Reading a minibinder interface on the flagellar protein FliS

Our target is FliS from Exiguobacterium: MKSNRLYEMSPEELTQAMLHALVYHYANARTATIAERNRHLRQARELLAKLHQGLHDGGGIISAQLDELYLYMAKSSLEALIEQDMDKIEELHGLATELDQTWGEAIENARLKPVPAGGNRYENYQ

Our starting point is a 65-residue minibinder: MSAPTFADQVHEELVVSGRAFRRWQREVAALARDDSPFAGAGLGEFDRLLRRRLRERGLPPRPRR

Predicted complex (target, then binder):
């Protein structure tokens, strides 16, 4: 994976990148020393704040469930950091994994079943 | 310092500097006003699939409060 391409990514690729990083942080928090665990949990929380802000400030209707999920995970990450709650970290890893996998499926479904030719403008943004 | 990992780059560009984040935010909002797969079908499909998968796996939070 090329390290200098974030500013070249499409919006859906950037979303995927954020979710991949979220999974990475919780996966490493499960096995890290306390100092590294705390760093991963803080960075996960900051990422979640950005994800939440993007949906909330995106100028439209956002899913109440997705909004609540991002807030729950952010609060739970802080709680896990304070209490060193490994069960909570495992739960957060599972949630992040579901988000990441579900986003990948949504993108793949859109690619395999595109809207009518006039409706799919993504390939024409170049 | 060793070469940054992908997660380090995500953190730098999306959290610290915010340059890629601000572009992402603008583009997501613009896609919501267009008939692109991301703004139309993609976000709605993502929400629907996620809701179903979390419920089926018993993962919190459940849709109620």
């Amino acid at each position: 994976m090329k390290s200098n391409r974030l500013y070249e990514m499409s919006p859906e690729e950037l979303t995927q990148a954020m979710l991949h990083a979220l999974v990475y942080h919780y996966a490493n928090a499960r096995t890290a020393t306390i100092a590294e665990r705390n760093r991963h949990l803080r960075q996960a929380r900051e990422l979640l704040a950005k994800l939440h802000q993007g949906l909330h400030d995106g100028g439209g209707i956002i899913s109440a469930q997705l909004d609540e999920l991002y807030l729950y995970m952010a609060k739970s990450s802080l709680e896990a950091l304070i209490e060193q709650d490994m069960d909570k970290i495992e739960e957060l890893h599972g949630l992040a994994t579901e988000l990441d996998q579900t986003w990948g499926e949504a993108i793949e479904n859109a690619r395999l079943k595109p809207v009518p030719a006039g409706g799919n403008r993504y390939e024409n943004y170049q | 310092m060793s070469a940054p990992t992908f997660a380090d780059q995500v953190h730098e560009e999306l959290v610290v500097s915010g340059r890629a984040f601000r572009r992402w935010q603008r583009e997501v909002a613009a896609l919501a006003r267009d008939d692109s797969p991301f703004a139309g079908a993609g976000l709605g499909e993502f929400d629907r699939l996620l809701r179903r998968r979390l419920r089926e796996r018993g993962l919190p939070p459940r849709p109620r409060r």

The site on FliS is mostly helical, and it mixes nonpolar side chains, such as Leu14, Met18 and Trp103, with charged ones, such as Lys50, Glu68 and Glu98. Every structure and outcome we discuss is a computed prediction, untested by experiment. Each candidate is made from the running best, which at first is the starting design, a binder with no reliable predicted position on the target.

We begin with Leu14→Arg + Arg51→Gln, in the binder's first and third helices, where we have no trustworthy contacts to go on. This candidate scores below the start, which we keep. Its placement is also uncertain, so contacts cannot explain the difference.

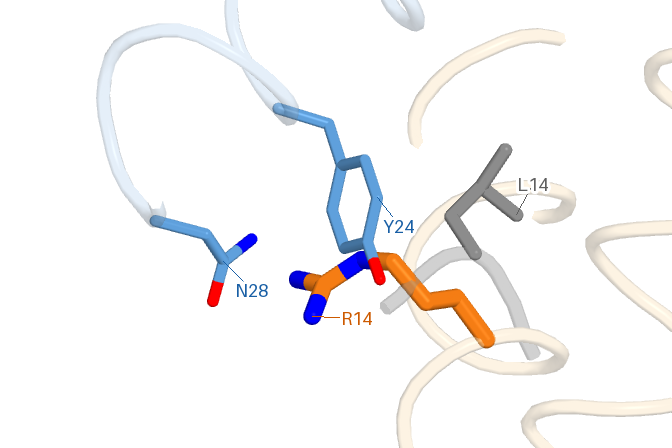
Leu14→Arg near target Tyr24 and Asn28, with the old binder laid onto the new pose, the old side chain gray, the new one orange and target residues blue. Here and below, any dashes link polar atoms that lie close in one sampled model; the text follows the consensus of the predictions, so the two can differ.

Next comes Glu13→Ala + Leu14→Phe + Arg64→Leu, two mutations in the first helix and one in the tail, again with no earlier contacts to consult. The combination is computed to be favorable and becomes the running best. Now the binder has a defined position: Ala13 rests on target Tyr7, Phe14 lies against target Leu14 and Met18, and Leu64 grazes target Glu68. A less polar helix face plausibly suits this nonpolar patch, though we cannot credit any one mutation.

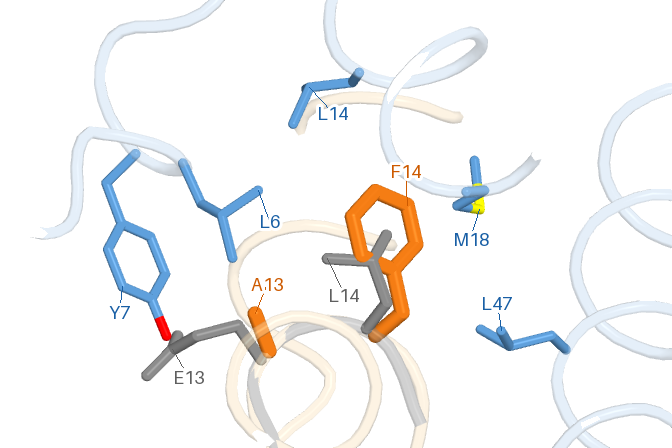
Leu14→Phe and Glu13→Ala with target Leu6, Tyr7, Leu14, Met18 and Leu47.

Consider Phe14→Trp + Phe38→Leu + Arg53→Asn. Phe14 has the contacts just described. In the third helix, Phe38 touches target Glu12, Trp103 and Ala110, while Arg53 forms salt bridges with target Glu98 and Glu105 and hydrogen bonds with Gln101 and Thr102. The candidate scores far below the running best and can no longer be placed reliably. A bulkier ring, a lost ring and a lost charge could each contribute.

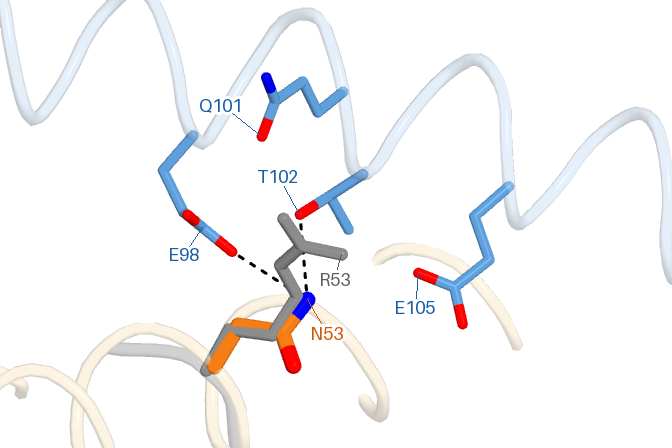
Arg53→Asn with target Glu98, Gln101, Thr102 and Glu105.

Leu59→Arg changes a residue in the binder's tail that leans on target Leu95. It is computed to be unfavorable, and the binder's position becomes uncertain. A charged side chain is probably a poor substitute in a contact between leucines.

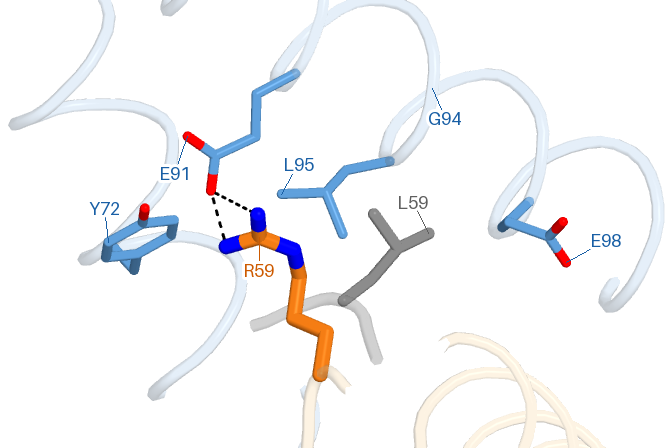
Leu59→Arg with target Tyr72, Glu91, Leu95 and Glu98.

Back in the first helix, Val10→Phe replaces a valine nestled among target Leu6, Ala17, Met18, Ala21 and Leu47. This one scores far below the running best. No dependable pose emerges, and the likely reason is that a space suited to valine cannot hold a phenyl ring.

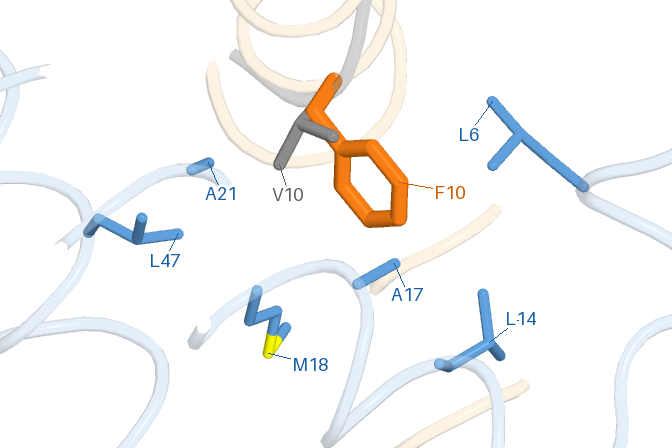
Val10→Phe among target Leu6, Leu14, Ala17, Met18, Ala21 and Leu47.

In Ala29→Leu + Leu50→Lys, the second-helix alanine starts out against target Gly58, and the third-helix leucine against target Leu99 and Thr102. The pair is computed to be strongly unfavorable, leaving the binder without a clear placement. Crowding at position 29 or a charge beside nonpolar surface at position 50 might be responsible.

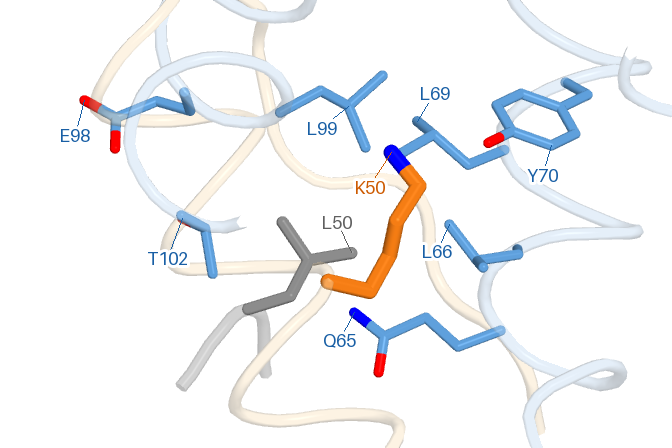
Leu50→Lys laid onto the earlier design's pose, near target Leu66, Leu69, Leu99 and Thr102.

Now take Leu50→Tyr + Arg53→Phe, which replaces that same leucine and the arginine paired with target Glu98 and Glu105. The candidate scores far above the running best and takes its place. The pose shifts: Tyr50 lies against target Gln65 and Glu68, hydrogen bonding to the latter, and Phe53 meets target Leu69, Tyr72 and Leu95.

Elsewhere, binder Trp24, Val28 and Leu31 gain contacts with target Lys50, Gly54 and Glu12, respectively, while binder Val10, Ala13 and Ala29 part from target Leu47, Tyr7 and Gly58. The two rings together seem to seat the binder better, even at the cost of salt bridges.

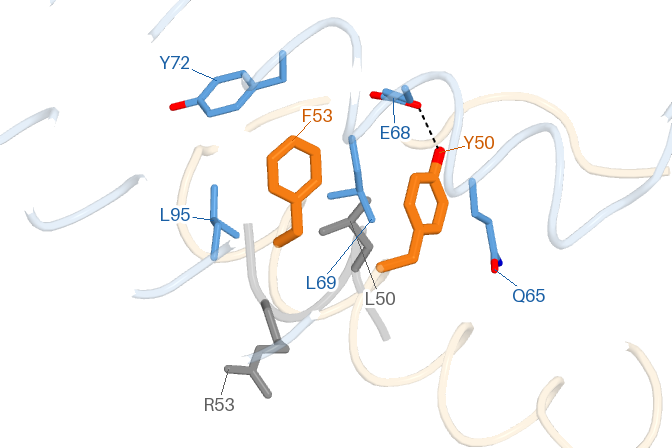
Arg53→Phe and Leu50→Tyr with target Gln65, Glu68, Leu69, Tyr72 and Leu95, the old binder laid onto the new pose.

Gln9→Asp + Phe53→Met alters a first-helix glutamine that brushes target Ser3 and Leu6, along with the ring we just placed at position 53. The result is computed to be strongly unfavorable. Asp9 only skims the target's N-terminal residues, and Met53 keeps target Leu69 and Leu95 but loses Tyr72. Giving up that aromatic pairing may matter, although the new charge on Asp9 could also contribute.

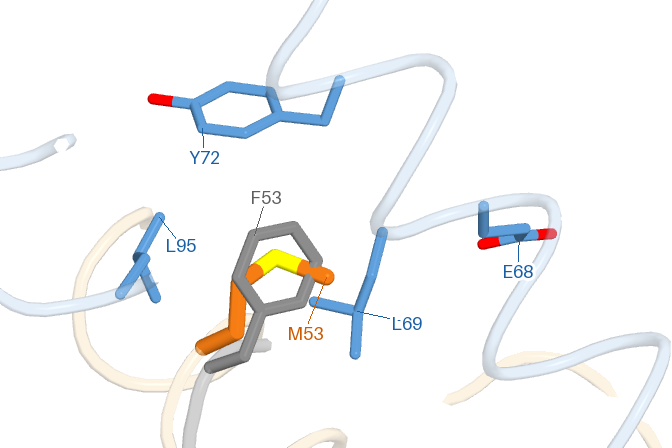
Phe53→Met with target Glu68, Leu69, Tyr72 and Leu95.

One helical turn from position 53, Leu49→Phe enlarges a side chain touching target Leu69, Glu98, Leu99 and Thr102. It scores below the running best. The ring trades target Thr102 for Leu95, binder Phe46 gains target Leu99, and binder Ala41 loses its backbone hydrogen bond to target Asn109. The extra bulk may nudge the third helix out of its fit.

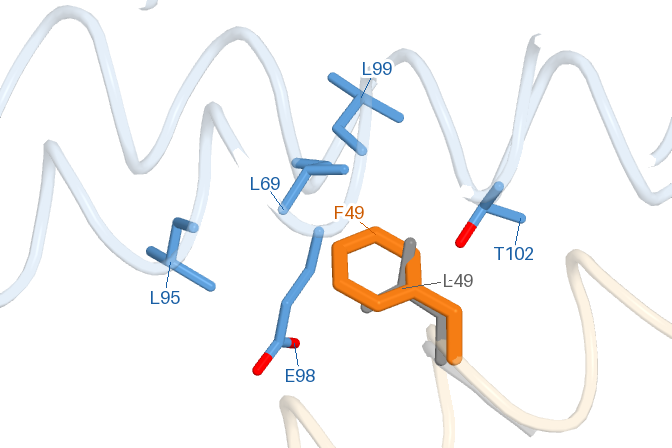
Leu49→Phe with target Leu69, Leu95, Glu98, Leu99 and Thr102.

Leu54→Val shortens a third-helix residue that only just reaches target Glu68. The candidate scores about level with the running best, which stays as it is. Valine makes the same glancing contact, suggesting that this side chain contributes little to the interface.

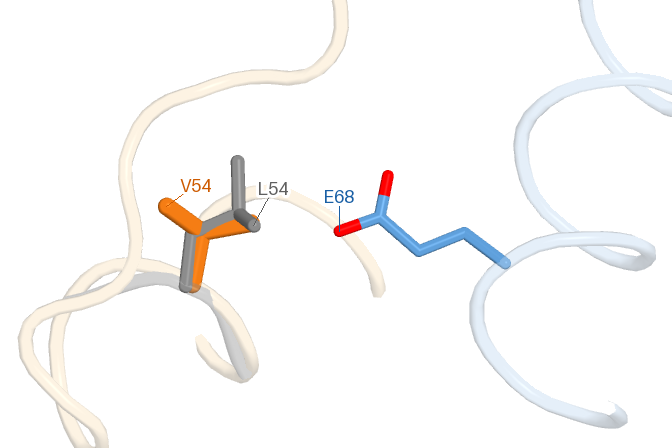
Leu54→Val beside target Glu68.

We turn to Phe14→Tyr + Ala41→Asn + Arg62→Ser. Phe14 sits on target Leu14 and Met18, Ala41 touches target Asn109 and Ala110, and Arg62, in the tail, forms salt bridges with target Asp67 and Glu68. Together the mutations score far below the running best, and the predicted placement is unreliable. A hydroxyl in a nonpolar patch, crowding at position 41 and lost charge pairs are all possible causes.

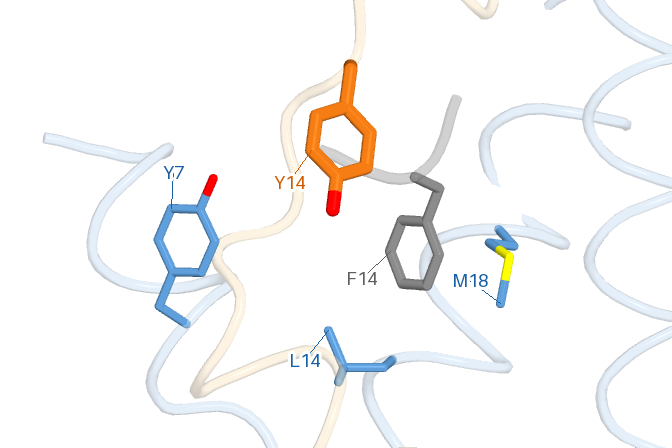
Phe14→Tyr laid onto the earlier design's pose, with target Tyr7, Leu14 and Met18.

Asp34→Tyr falls in the loop between the binder's second and third helices, where the aspartate touches target Gly60 and hydrogen bonds to the backbone of Ile61. The mutation is computed to be unfavorable. Tyr34 finds no lasting partner. Binder Leu31 and Leu43 also part from target Glu12 and Ile61, and binder Ala41 loses its hydrogen bond to target Asn109. The short aspartate apparently pins the loop and steadies the helices on either side.

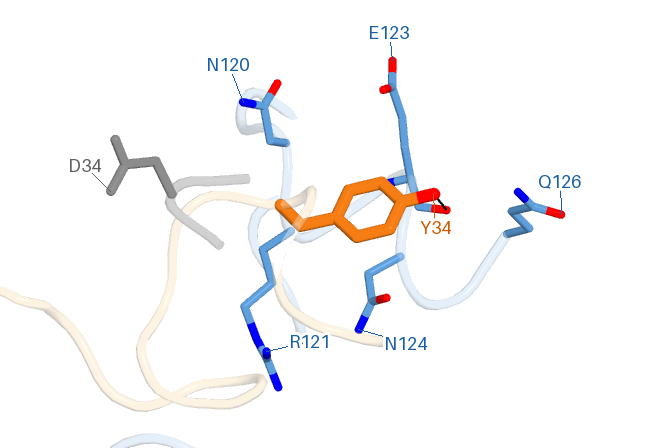
Asp34→Tyr near target Asn120, Arg121, Glu123, Asn124 and Gln126, the old binder laid onto the new pose.

Early in the third helix, Gly40→Arg replaces a glycine in faint contact with target Lys113. It scores far above the running best, and we carry it forward. Arg40 itself has no consistent target contact, but binder Gln25 gains a hydrogen bond to the backbone of target Gln53, and binder Glu45 comes against target Glu105. Arginine favors a helix more than glycine does, so the binder may be better organized. The contacts alone do not explain so large a gain.

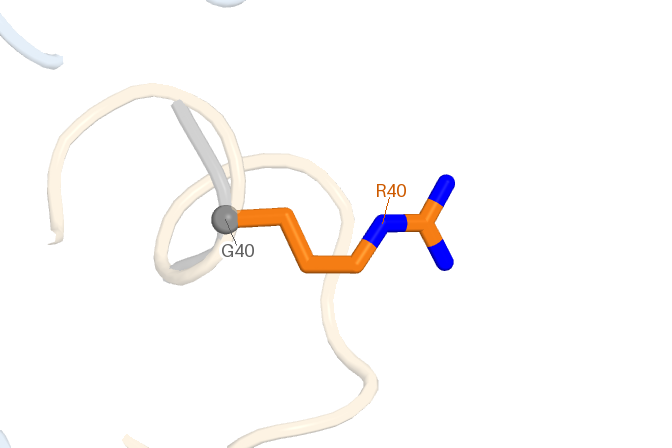
Gly40→Arg, with no target residue close enough to be drawn.

Phe6→Met + Leu49→Thr changes a first-helix ring resting on target Leu6 and Ala17, and the leucine beside target Leu69, Glu98, Leu99 and Thr102. This pair is computed to be strongly unfavorable, with no trustworthy pose. Threonine is smaller and more polar than leucine, and phenylalanine also fares worse here, so position 49 may prefer a medium-sized nonpolar group. We cannot separate that from the loss of Phe6.

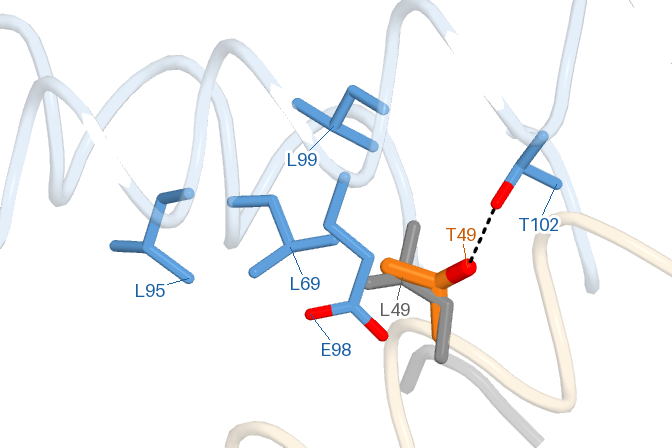
Leu49→Thr with target Leu69, Leu95, Glu98, Leu99 and Thr102.

Val15→Leu + Arg19→His + Glu27→Asp spans the first two helices and their connecting loop. Val15 touches target Glu46 and Lys50, Arg19 target Tyr7, and Glu27 target Pro11. The candidate scores below the running best. Leu15 and Asp27 keep those partners, but His19 has no steady contact. Binder Val10 also loses target Leu6, and binder His11 loses target Gln43 and a hydrogen bond to Glu46. The combination seems to loosen the seating of the first helix.

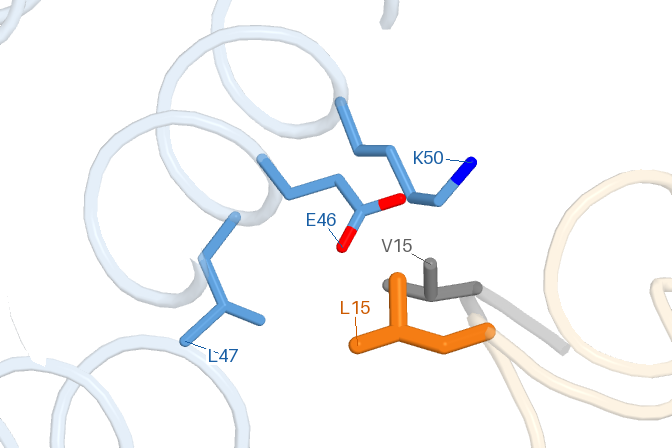
Val15→Leu with target Glu46, Leu47 and Lys50.

Phe21→Tyr adds a hydroxyl to a second-helix ring lying along target Lys50 and Gln53. It is computed to be unfavorable. Tyr21 keeps Lys50 and hydrogen bonds to Gln53, and binder Tyr50 gains target Leu69, but binder Gln25 loses its bond to the Gln53 backbone. The new hydrogen bond perhaps fails to repay the lost bond and packing.

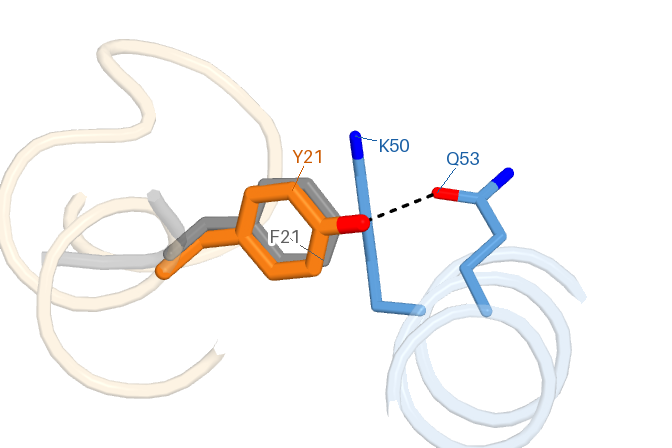
Phe21→Tyr with target Lys50 and Gln53.

In the third helix, Leu43→Pro + Glu45→Leu replaces a leucine against target Ile61 and Ile62, and a glutamate next to the like-charged target Glu105. The pair scores far below the running best. Leu45 contacts target Glu105 and Ala106, Pro43 scarcely reaches Ile62, and binder Gln25 again loses its hydrogen bond. Proline tends to disrupt helices, which may outweigh any relief of charge repulsion, but neither mutation is tested alone.

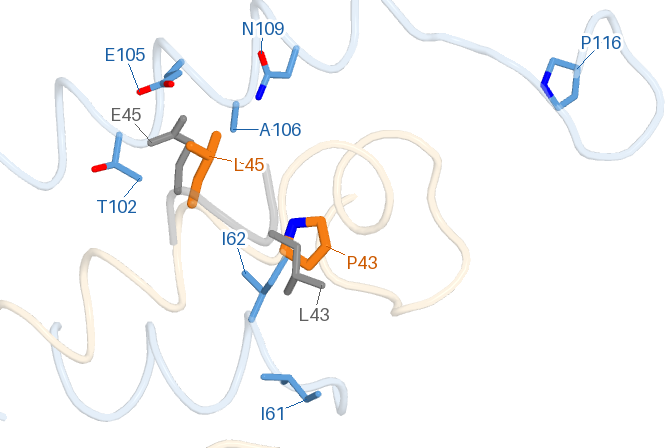
Glu45→Leu and Leu43→Pro near target Ile61, Ile62, Glu105 and Ala106.

Ala32→Tyr enlarges a second-helix residue that touches target Ser63. The mutation is computed to be favorable and joins the running best. Tyr32 reaches target Leu55, Ile62, Ser63, Leu66 and Trp103, and its backbone hydrogen bonds to that of target Gly60. Binder Leu31 gains target Trp103, while binder Leu43 and Phe46 give up target Ile62 and Ala106. The ring probably fills a largely nonpolar hollow that alanine leaves open.

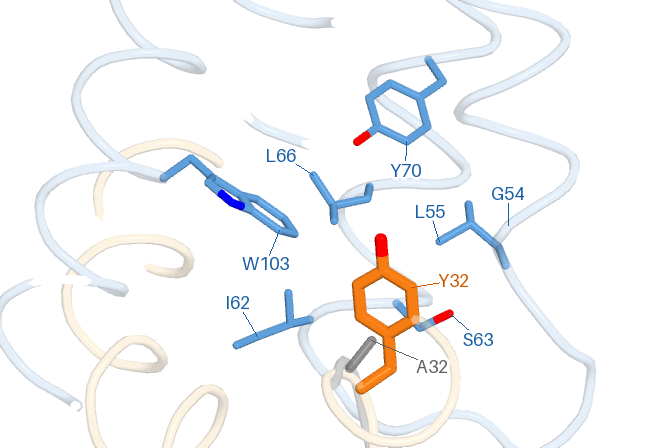
Ala32→Tyr among target Leu55, Ile62, Ser63, Leu66 and Trp103.

That candidate is the best of the series, carrying Glu13→Ala + Leu14→Phe + Ala32→Tyr + Gly40→Arg + Leu50→Tyr + Arg53→Phe + Arg64→Leu. It scores far above the start, and its interface is predicted with confidence.

Here is its sequence: MSAPTFADQVHEAFVVSGRAFRRWQREVAALYRDDSPFARAGLGEFDRLYRRFLRERGLPPRPLR

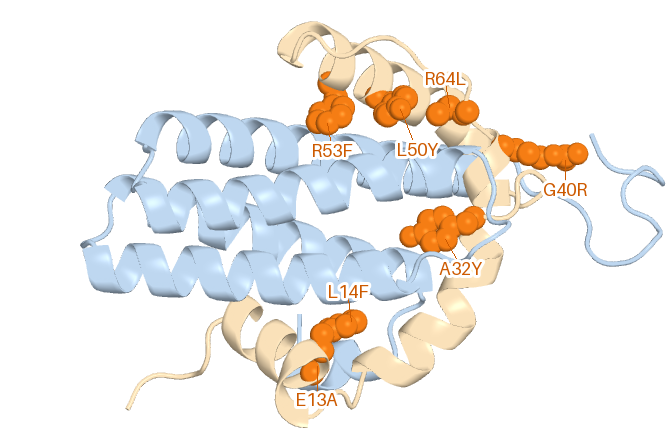
The whole final complex, with the target pale blue, the binder pale orange and side chains that differ from the start as orange spheres.

So what does FliS want from a binder? The predictions favor nonpolar side chains sized to each patch. On the binder's first helix, that means a compact Val10, and Phe14 against target Leu14 and Met18. On the second, it means Phe21 along target Lys50 and a large Tyr32 reaching toward target Trp103, with Trp24, never varied, making broad contact between them. On the third, it means leucine at 49 and rings at 50 and 53, facing target Glu68, Leu69 and Tyr72. The evidence for positions 14, 50 and 53 comes only from combined mutations.

The predictions also favor Asp34, which bonds to the target's backbone, and arginine over glycine at position 40, possibly for the sake of the helix. They disfavor phenylalanine at binder positions 10 and 49, tyrosine at 21 and 34, arginine at 59 in the earlier pose and, less certainly, proline within the third helix. In these models, an added hydrogen bond or a retained salt bridge is no guarantee of a better design, and a large ring appears to help where the target has room to enclose it.